Client: Which surface does this 75-residue minibinder cover on methyltransferase tdiE from Colletotrichum?

Target: MEGSFANPAAIIRKAYKALEPGGWFEAGGFVLPLGCDDGTLVEGSPLRQWQELMVEAGNKIGRSIESPAKYTKAMEDAGFVDITVKKYIWPLNSWPKDQKLKEIGKWHNVNLNLGLEALSLALFTRALDWTQEEVLALCAGVRNDLKNKNTHAYWNVQVTYARRPETATDEDADSTPAIL

Starting binder: MLLFVRMYNPGDDPDDPDLSDALRRKADEIFFEVMSDLFPYLDPDELEKFYEITLKIWRLAYKDDPDRSPYFRRR

Predicted complex (target, then binder):
Amino acid sequence: MEGSFANPAAIIRKAYKALEPGGWFEAGGFVLPLGCDDGTLVEGSPLRQWQELMVEAGNKIGRSIESPAKYTKAMEDAGFVDITVKKYIWPLNSWPKDQKLKEIGKWHNVNLNLGLEALSLALFTRALDWTQEEVLALCAGVRNDLKNKNTHAYWNVQVTYARRPETATDEDADSTPAIL
Amino acid sequence: MLLFVRMYNPGDDPDDPDLSDALRRKADEIFFEVMSDLFPYLDPDELEKFYEITLKIWRLAYKDDPDRSPYFRRR
């Protein structure tokens, strides 16, 4: 059976069982939509259109389980404690003046360019019935926007981390008898 | 969808790639299970590069963040 993207509980339980008592699990992901504080991510731009399509495609394939409540609930159900949600900002390129954010944006831009077509083809052709030609044409525009340091866009990144309790055993969550 | 997964046992050095190799491999398996249907056009070496750069950002840029997980504060 191919994996279900709408079932974070199975993944989180797998992580719980792999940790020793007292160990930590940490997961980070992007939260859509893109952020921009000054209007430079212009409506109708390829990058703006792209992130809107990402949201639509994700919803159709059931991958949009990015709600902190769903992560927190699944971690609680698996037996994790000290569950914490943190939010960060990853600029899409080196546009920030702040040197730390500029460095984050530099490396983030490398990853965005590495994965852009592959991710877009996978989602837009399967979920939205786009042709490959349509996807690659949009991606060409997105690549131009990603180079533009006048576009002050960033991705919100949510990181959730939690601890396996020091007193838990591997079987606490699975100790229910099969038949009574 | 750029997702990373990290796992640390008590006493692990999160910056030592060899310290918990088995646990790191399990974390990678979890990551690849999530991402496999999203990246059919990205070969395994490209996906590994993607993942390593993501972890570089997380480690380098947020190493000293006082609100980062307690694992990275004095243990």
């Amino acid at each position: 059976m191919e994996g279900s993207f709408a079932n974070p509980a199975a993944i989180i339980r797998k992580a719980y069982k792999a940790l020793e008592p007292g160990g930590w699990f940490e997961a980070g992901g992007f939260v859509l939509p893109l952020g921009c504080d000054d209007g430079t991510l212009v409506e109708g731009s390829p990058l703006r259109q792209w992130q809107e399509l990402m949201v639509e495609a994700g919803n159709k394939i059931g991958r949009s389980i990015e709600s902190p409540a769903k992560y927190t609930k699944a971690m609680e159900d698996a037996g994790f404690v000290d569950i914490t949600v943190k939010k960060y900002i990853w600029p899409l390129n080196s546009w920030p003046k702040d040197q730390k954010l500029k460095e984050i944006g530099k490396w983030h831009n490398v990853n965005l360019n590495l994965g852009l077509e592959a991710l877009s083809l996978a989602l837009f052709t399967r979920a939205l019935d786009w042709t490959q030609e349509e996807v690659l044409a949009l991606c060409a525009g997105v690549r131009n926007d990603l180079k533009n340091k006048n576009t002050h866009a960033y991705w919100n990144v949510q990181v959730t981390y939690a601890r396996r309790p020091e007193t838990a055993t591997d079987e606490d969550a699975d100790s229910t008898p099969a038949i009574l | 969808m750029l997702l990373f997964v990290r796992m640390y046992n008590p006493g692990d050095d999160p910056d030592d790639p060899d310290l918990s190799d088995a646990l790191r491999r399990k974390a990678d398996e979890i990551f690849f299970e999530v991402m496999s249907d999203l990246f059919p056009y990205l070969d395994p070496d490209e996906l590994e590069k993607f993942y390593e750069i993501t972890l570089k950002i997380w480690r380098l840029a947020y190493k000293d963040d006082p609100d980062r997980s307690p694992y990275f504060r004095r243990r």

Consultant: It covers part of the target's sheet and the neighbouring helices. The binder's first strand pairs with the target's backbone at Trp24, Glu26 and Gly28. Its first helix lies against target Ile11, Ala15 and Ala122, and its second against Trp90, Trp107 and Asn111. Every structure and binding verdict here comes from computation, not experiment.

Client: How would you characterise the impact of the binder mutations glutamate 33 to alanine and aspartate 65 to arginine on the bound state?

Consultant: The predicted bound state is essentially unaltered. The binder loses a salt bridge to target Lys14 and a hydrogen bond to target Tyr88, suggesting neither is essential. The starting design remains the running best.

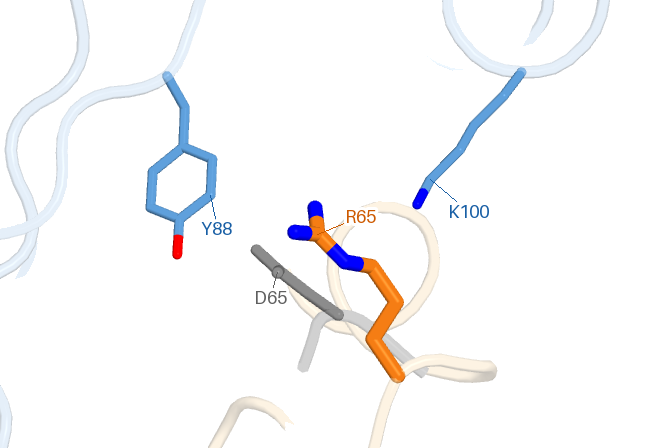
Aspartate 65 to arginine near target Tyr88 and Lys100, with the old side chain gray, the new one orange and target residues blue. These views use one predicted model apiece and draw its polar contacts as dashes; only those that persist from model to model count as bonds in the text.

Client: Judge the mutant with leucine 2 to valine and leucine 38 to tyrosine: does binding drop?

Consultant: No, predicted binding holds steady, so neither is kept. Position 2 only grazes the target either way. Tyr38 retains the contacts with target Leu119 and Leu123 and adds Phe5, so a ring seems to fit there.

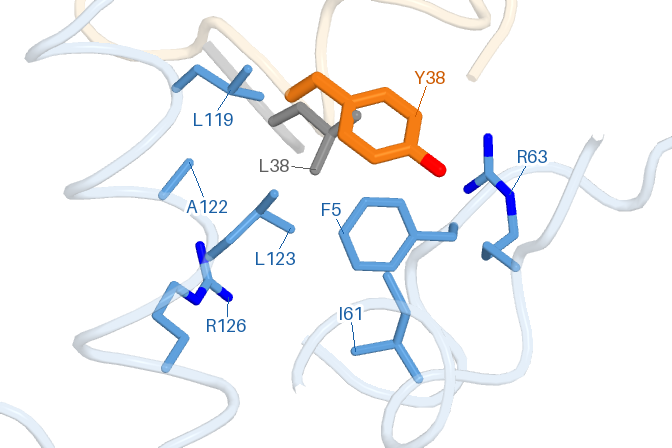
Leucine 38 to tyrosine among target residues including Phe5, Leu119 and Leu123.

Client: What do phenylalanine 39 to isoleucine and arginine 75 to lysine do to binding?

Consultant: Nothing notable in the prediction, and both are set aside. Position 39 loses target Leu119, though binder Met1 now touches it, perhaps compensating. Position 75 gives up only a glancing contact with target Trp24.

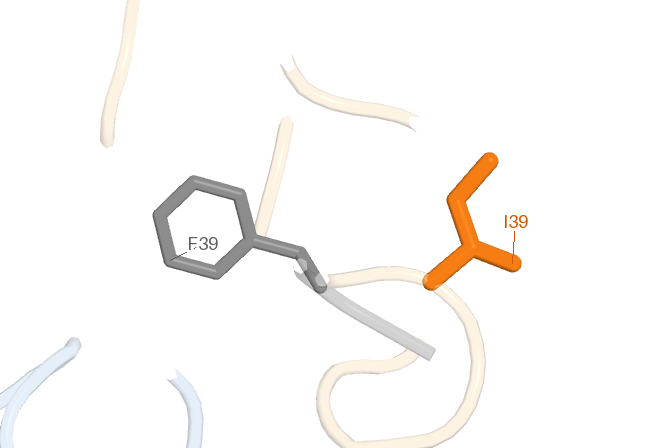
Phenylalanine 39 to isoleucine, with the old binder overlaid on the new pose and no target residue near enough to draw.

Client: Are leucine 42 to methionine and glutamate 46 to arginine predicted to strengthen or weaken binding?

Consultant: Neither; predicted binding stays about the same, as does the running best. Met42 adds target Gly115 to its Ala118 contact, and Arg46 hydrogen-bonds to the backbone of target Leu114. Binder Phe50 loses Leu114, which may offset those gains.

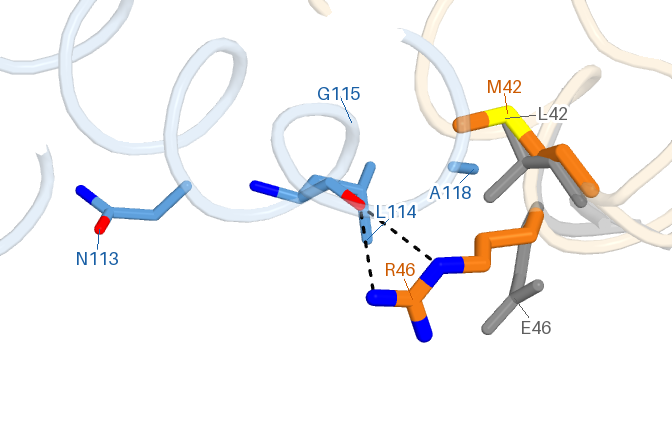
Leucine 42 to methionine and glutamate 46 to arginine beside target Leu114, Gly115 and Ala118.

Client: Do isoleucine 57 to valine and serine 69 to glutamate make this a weaker binder?

Consultant: No, modelled binding is about unchanged, and neither carries forward. The smaller Val57 loses target Ile104 but stays against Trp90, Trp107 and His108, which may be enough. Position 69 leaves target Tyr161, while binder Arg68 gains a salt bridge to target Glu26.

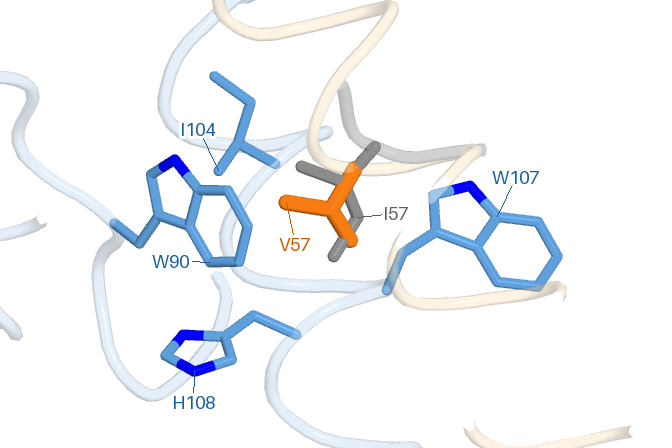
Isoleucine 57 to valine among target Trp90, Ile104, Trp107 and His108.

Client: How do phenylalanine 50 to leucine and isoleucine 53 to leucine affect the bound state?

Consultant: Its computed stability is much the same, so the running best stands. Leu50 keeps target Leu114 but loses its packing and backbone hydrogen bond with Asn111. Leu53 keeps target Asn111 and trades Trp107 for Val110. This helix face seems to accept different hydrophobic shapes.

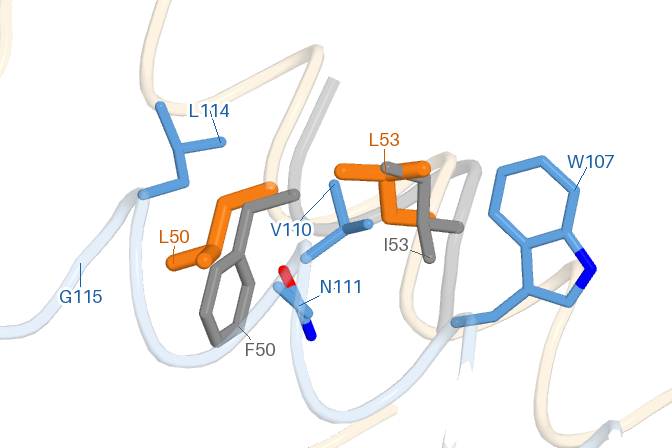
Phenylalanine 50 to leucine and isoleucine 53 to leucine facing target Trp107, Val110, Asn111 and Leu114.

Client: Judge leucine 3 to glutamine with leucine 38 to glutamate: does binding drop?

Consultant: No, it is expected to hold steady, and this mutant is not adopted. Glu38 loses target Leu119 and Leu123, as a charged group might beside greasy residues. Gln3 keeps target Gly29 and adds Phe30 and a backbone hydrogen bond to Gly28, possibly balancing the loss.

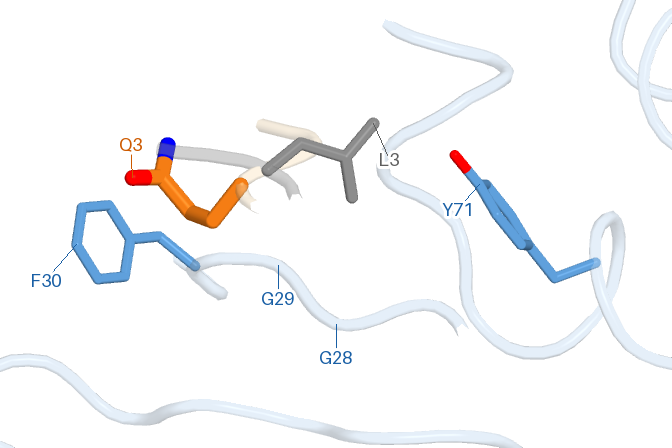
Leucine 3 to glutamine beside target Gly28, Gly29 and Phe30.

Client: What do serine 20 to proline and valine 34 to alanine do to binding?

Consultant: They strengthen predicted binding, and this mutant becomes the running best. Position 20 has no lasting target contact before or after, and Ala34 touches target Ile11 as valine does. Elsewhere, binder Met1, Leu3 and Leu38 gain target Leu119, Trp155 and Phe5 respectively, while binder Leu23 loses Ala18. Proline may stiffen its loop, or alanine may let the helix settle closer, but their effects cannot be separated.

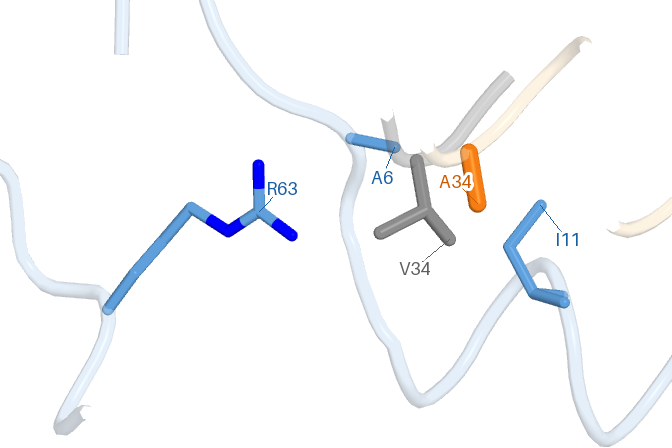
Valine 34 to alanine near target Ala6, Ile11 and Arg63.

Client: Are phenylalanine 4 to tyrosine and alanine 34 to glutamate predicted to strengthen or weaken binding?

Consultant: Predicted to weaken it, so both are discarded. Tyr4 gains a hydrogen bond to target Glu26 but loses phenylalanine's contact with Trp90. Glu34 still touches target Ile11, putting a charge against a hydrophobic side chain. Either could be responsible.

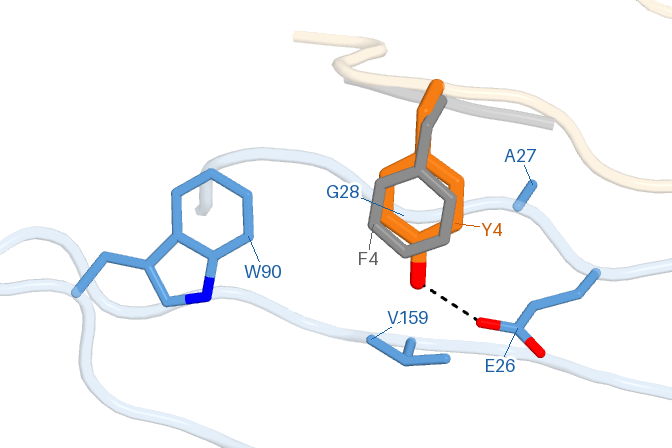
Phenylalanine 4 to tyrosine among target Glu26, Gly28, Trp90 and Val159.

Client: Do leucine 3 to phenylalanine and isoleucine 53 to threonine make this a weaker binder?

Consultant: Yes, weaker in the model, and the running best stays. Phe3 keeps most of leucine's contacts but loses target Trp155. Thr53 still meets target Trp107 and Asn111, with less hydrophobic surface. The ring may fit poorly or threonine may bury too little; the contacts do not settle it.

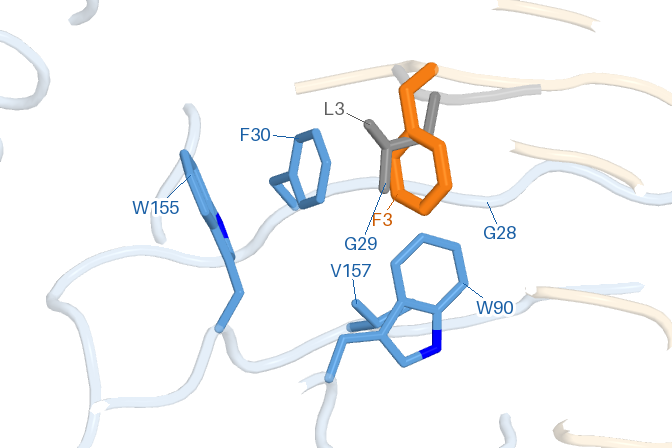
Leucine 3 to phenylalanine near target Phe30, Trp90, Trp155 and Val157.

Client: How would you characterise the impact of methionine 1 to valine and phenylalanine 4 to asparagine?

Consultant: The bound state is predicted to be destabilised, so neither is retained. Val1 loses packing against target Phe30 and Leu119, and Asn4 against Glu26, Gly28, Trp90 and Val159. Both keep their backbone hydrogen bonds, suggesting that strand pairing needs support from side-chain packing.

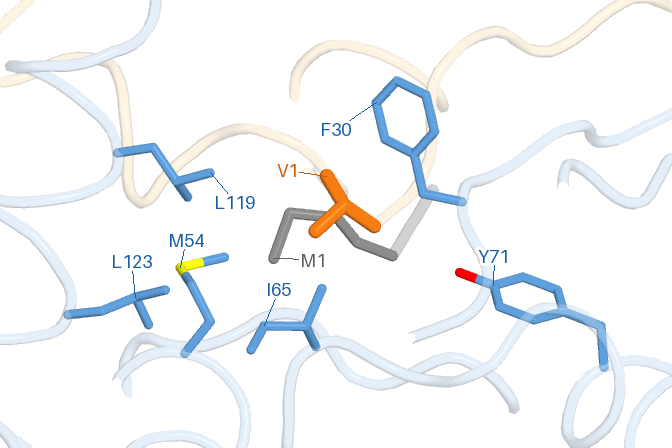
Methionine 1 to valine near target Phe30, Ile65 and Leu119.

Client: Judge the mutant with asparagine 9 to lysine and glutamate 33 to glutamine: does binding drop?

Consultant: No, computed binding stays level, leaving the running best in place. Lys9 still touches target Glu20 but loses the hydrogen bond to its backbone. Gln33 replaces the salt bridge to target Lys14 with a hydrogen bond, again suggesting that charge is optional there.

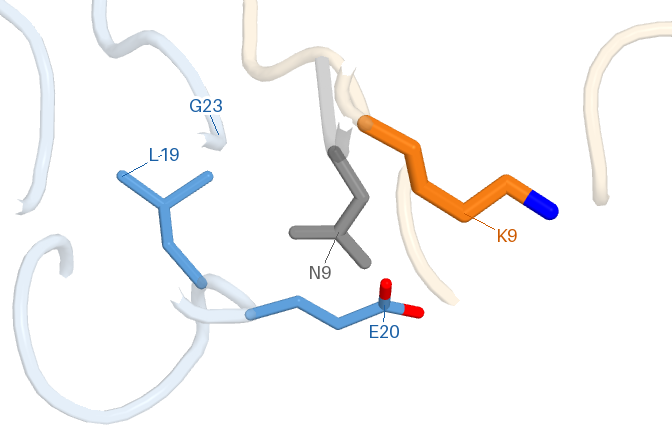
Asparagine 9 to lysine beside target Leu19, Glu20 and Gly23.

Client: What do phenylalanine 4 to arginine and arginine 74 to isoleucine do to binding?

Consultant: They weaken modelled binding and are dropped. Arg4 forms a salt bridge with target Glu26 but gives up packing against Gly28, Trp90 and Val159. Position 74 merely brushes target Trp24 either way, so the lost ring is the likelier cause, though unproven.

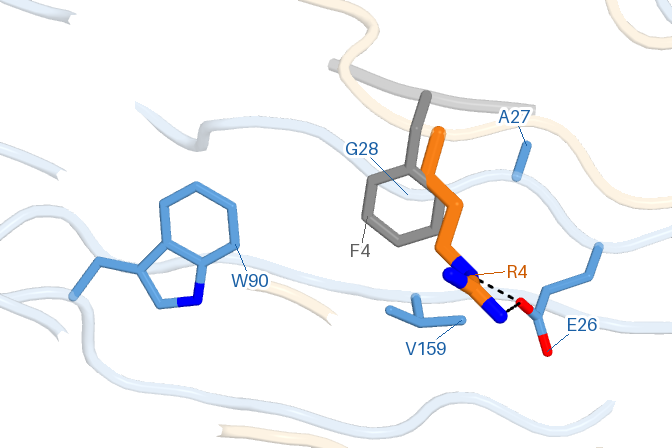
Phenylalanine 4 to arginine near target Glu26, Trp90 and Val159.

Client: Are methionine 7 to leucine and alanine 61 to threonine predicted to strengthen or weaken binding?

Consultant: Predicted to strengthen it, giving a new running best. Leu7 keeps target Ala15, Leu19 and Phe25 while losing Ala18. Thr61 retains the backbone hydrogen bond to target Lys100, and adds packing against Tyr88 and a hydrogen bond to Trp90. Threonine's methyl and hydroxyl plausibly suit those aromatic neighbours, but leucine may contribute too.

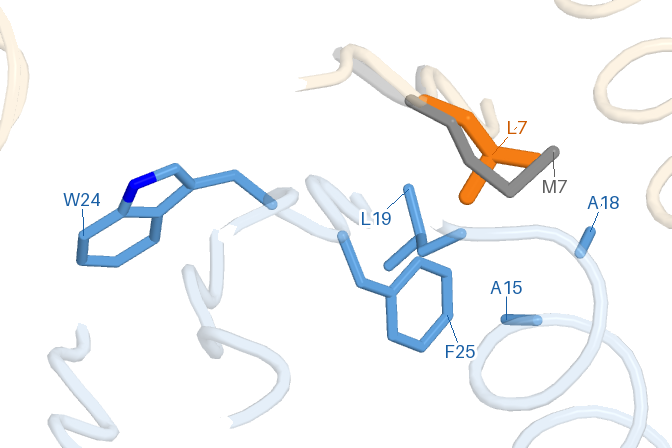
Methionine 7 to leucine among target Ala15, Ala18, Leu19 and Phe25.

Client: Do proline 10 to phenylalanine and tyrosine 71 to phenylalanine make this a weaker binder?

Consultant: No, expected binding is about unchanged, so neither is taken up. Phe10 only skims target Gly22 and Gly23, where proline nestles. Phe71 keeps target Trp24 and Tyr161 and adds Thr84 and Lys86, so tyrosine's hydroxyl seems dispensable.

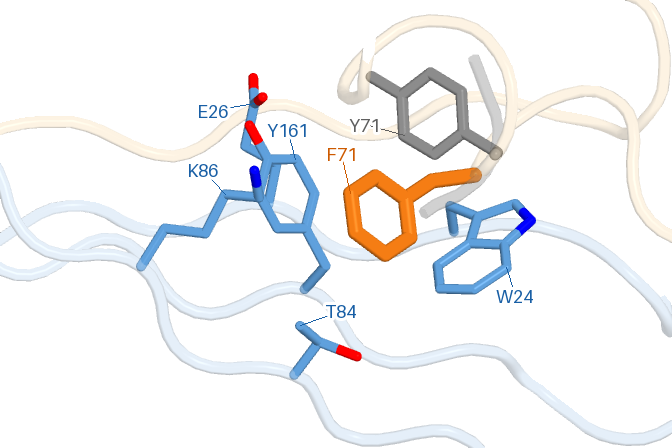
Tyrosine 71 to phenylalanine near target Trp24, Thr84, Lys86 and Tyr161.

Client: Which design is best overall?

Consultant: The one combining methionine 7 to leucine, serine 20 to proline, valine 34 to alanine and alanine 61 to threonine. It is predicted to bind better than the start, with a confidently modelled interface.

Final binder: MLLFVRLYNPGDDPDDPDLPDALRRKADEIFFEAMSDLFPYLDPDELEKFYEITLKIWRLTYKDDPDRSPYFRRR

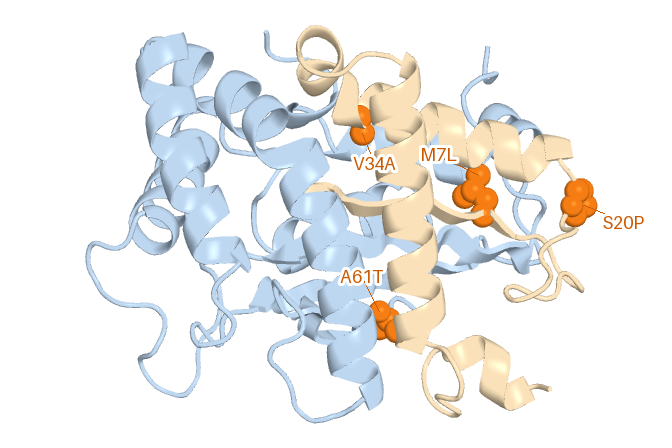
The final complex, with the target pale blue, the binder pale orange and side chains that differ from the start as orange spheres.

Client: What does this target want from a binder?

Consultant: The predictions favor a strand paired along target Trp24 to Phe30 and backed by hydrophobic side chains: binder Met1 against target Phe30 and Leu119, Leu3 and Phe4 against Trp90, and Leu7 against Phe25.

On the helices, they favor small Ala34 beside target Ile11, with Pro20 in the preceding loop. They also favor hydrophobic residues at binder positions 50, 53 and 57 along the target's Trp107 helix, and Thr61 at target Tyr88 and Trp90. Binder positions 33, 38 and 65 appear tolerant.

Above all, avoid trading binder Phe4's packing for polar contacts: every mutant replacing it has weaker predicted binding. Be wary also of Val1, Phe3, Glu34 and Thr53 in the binder. Since all mutations come in pairs, these individual preferences remain inferences.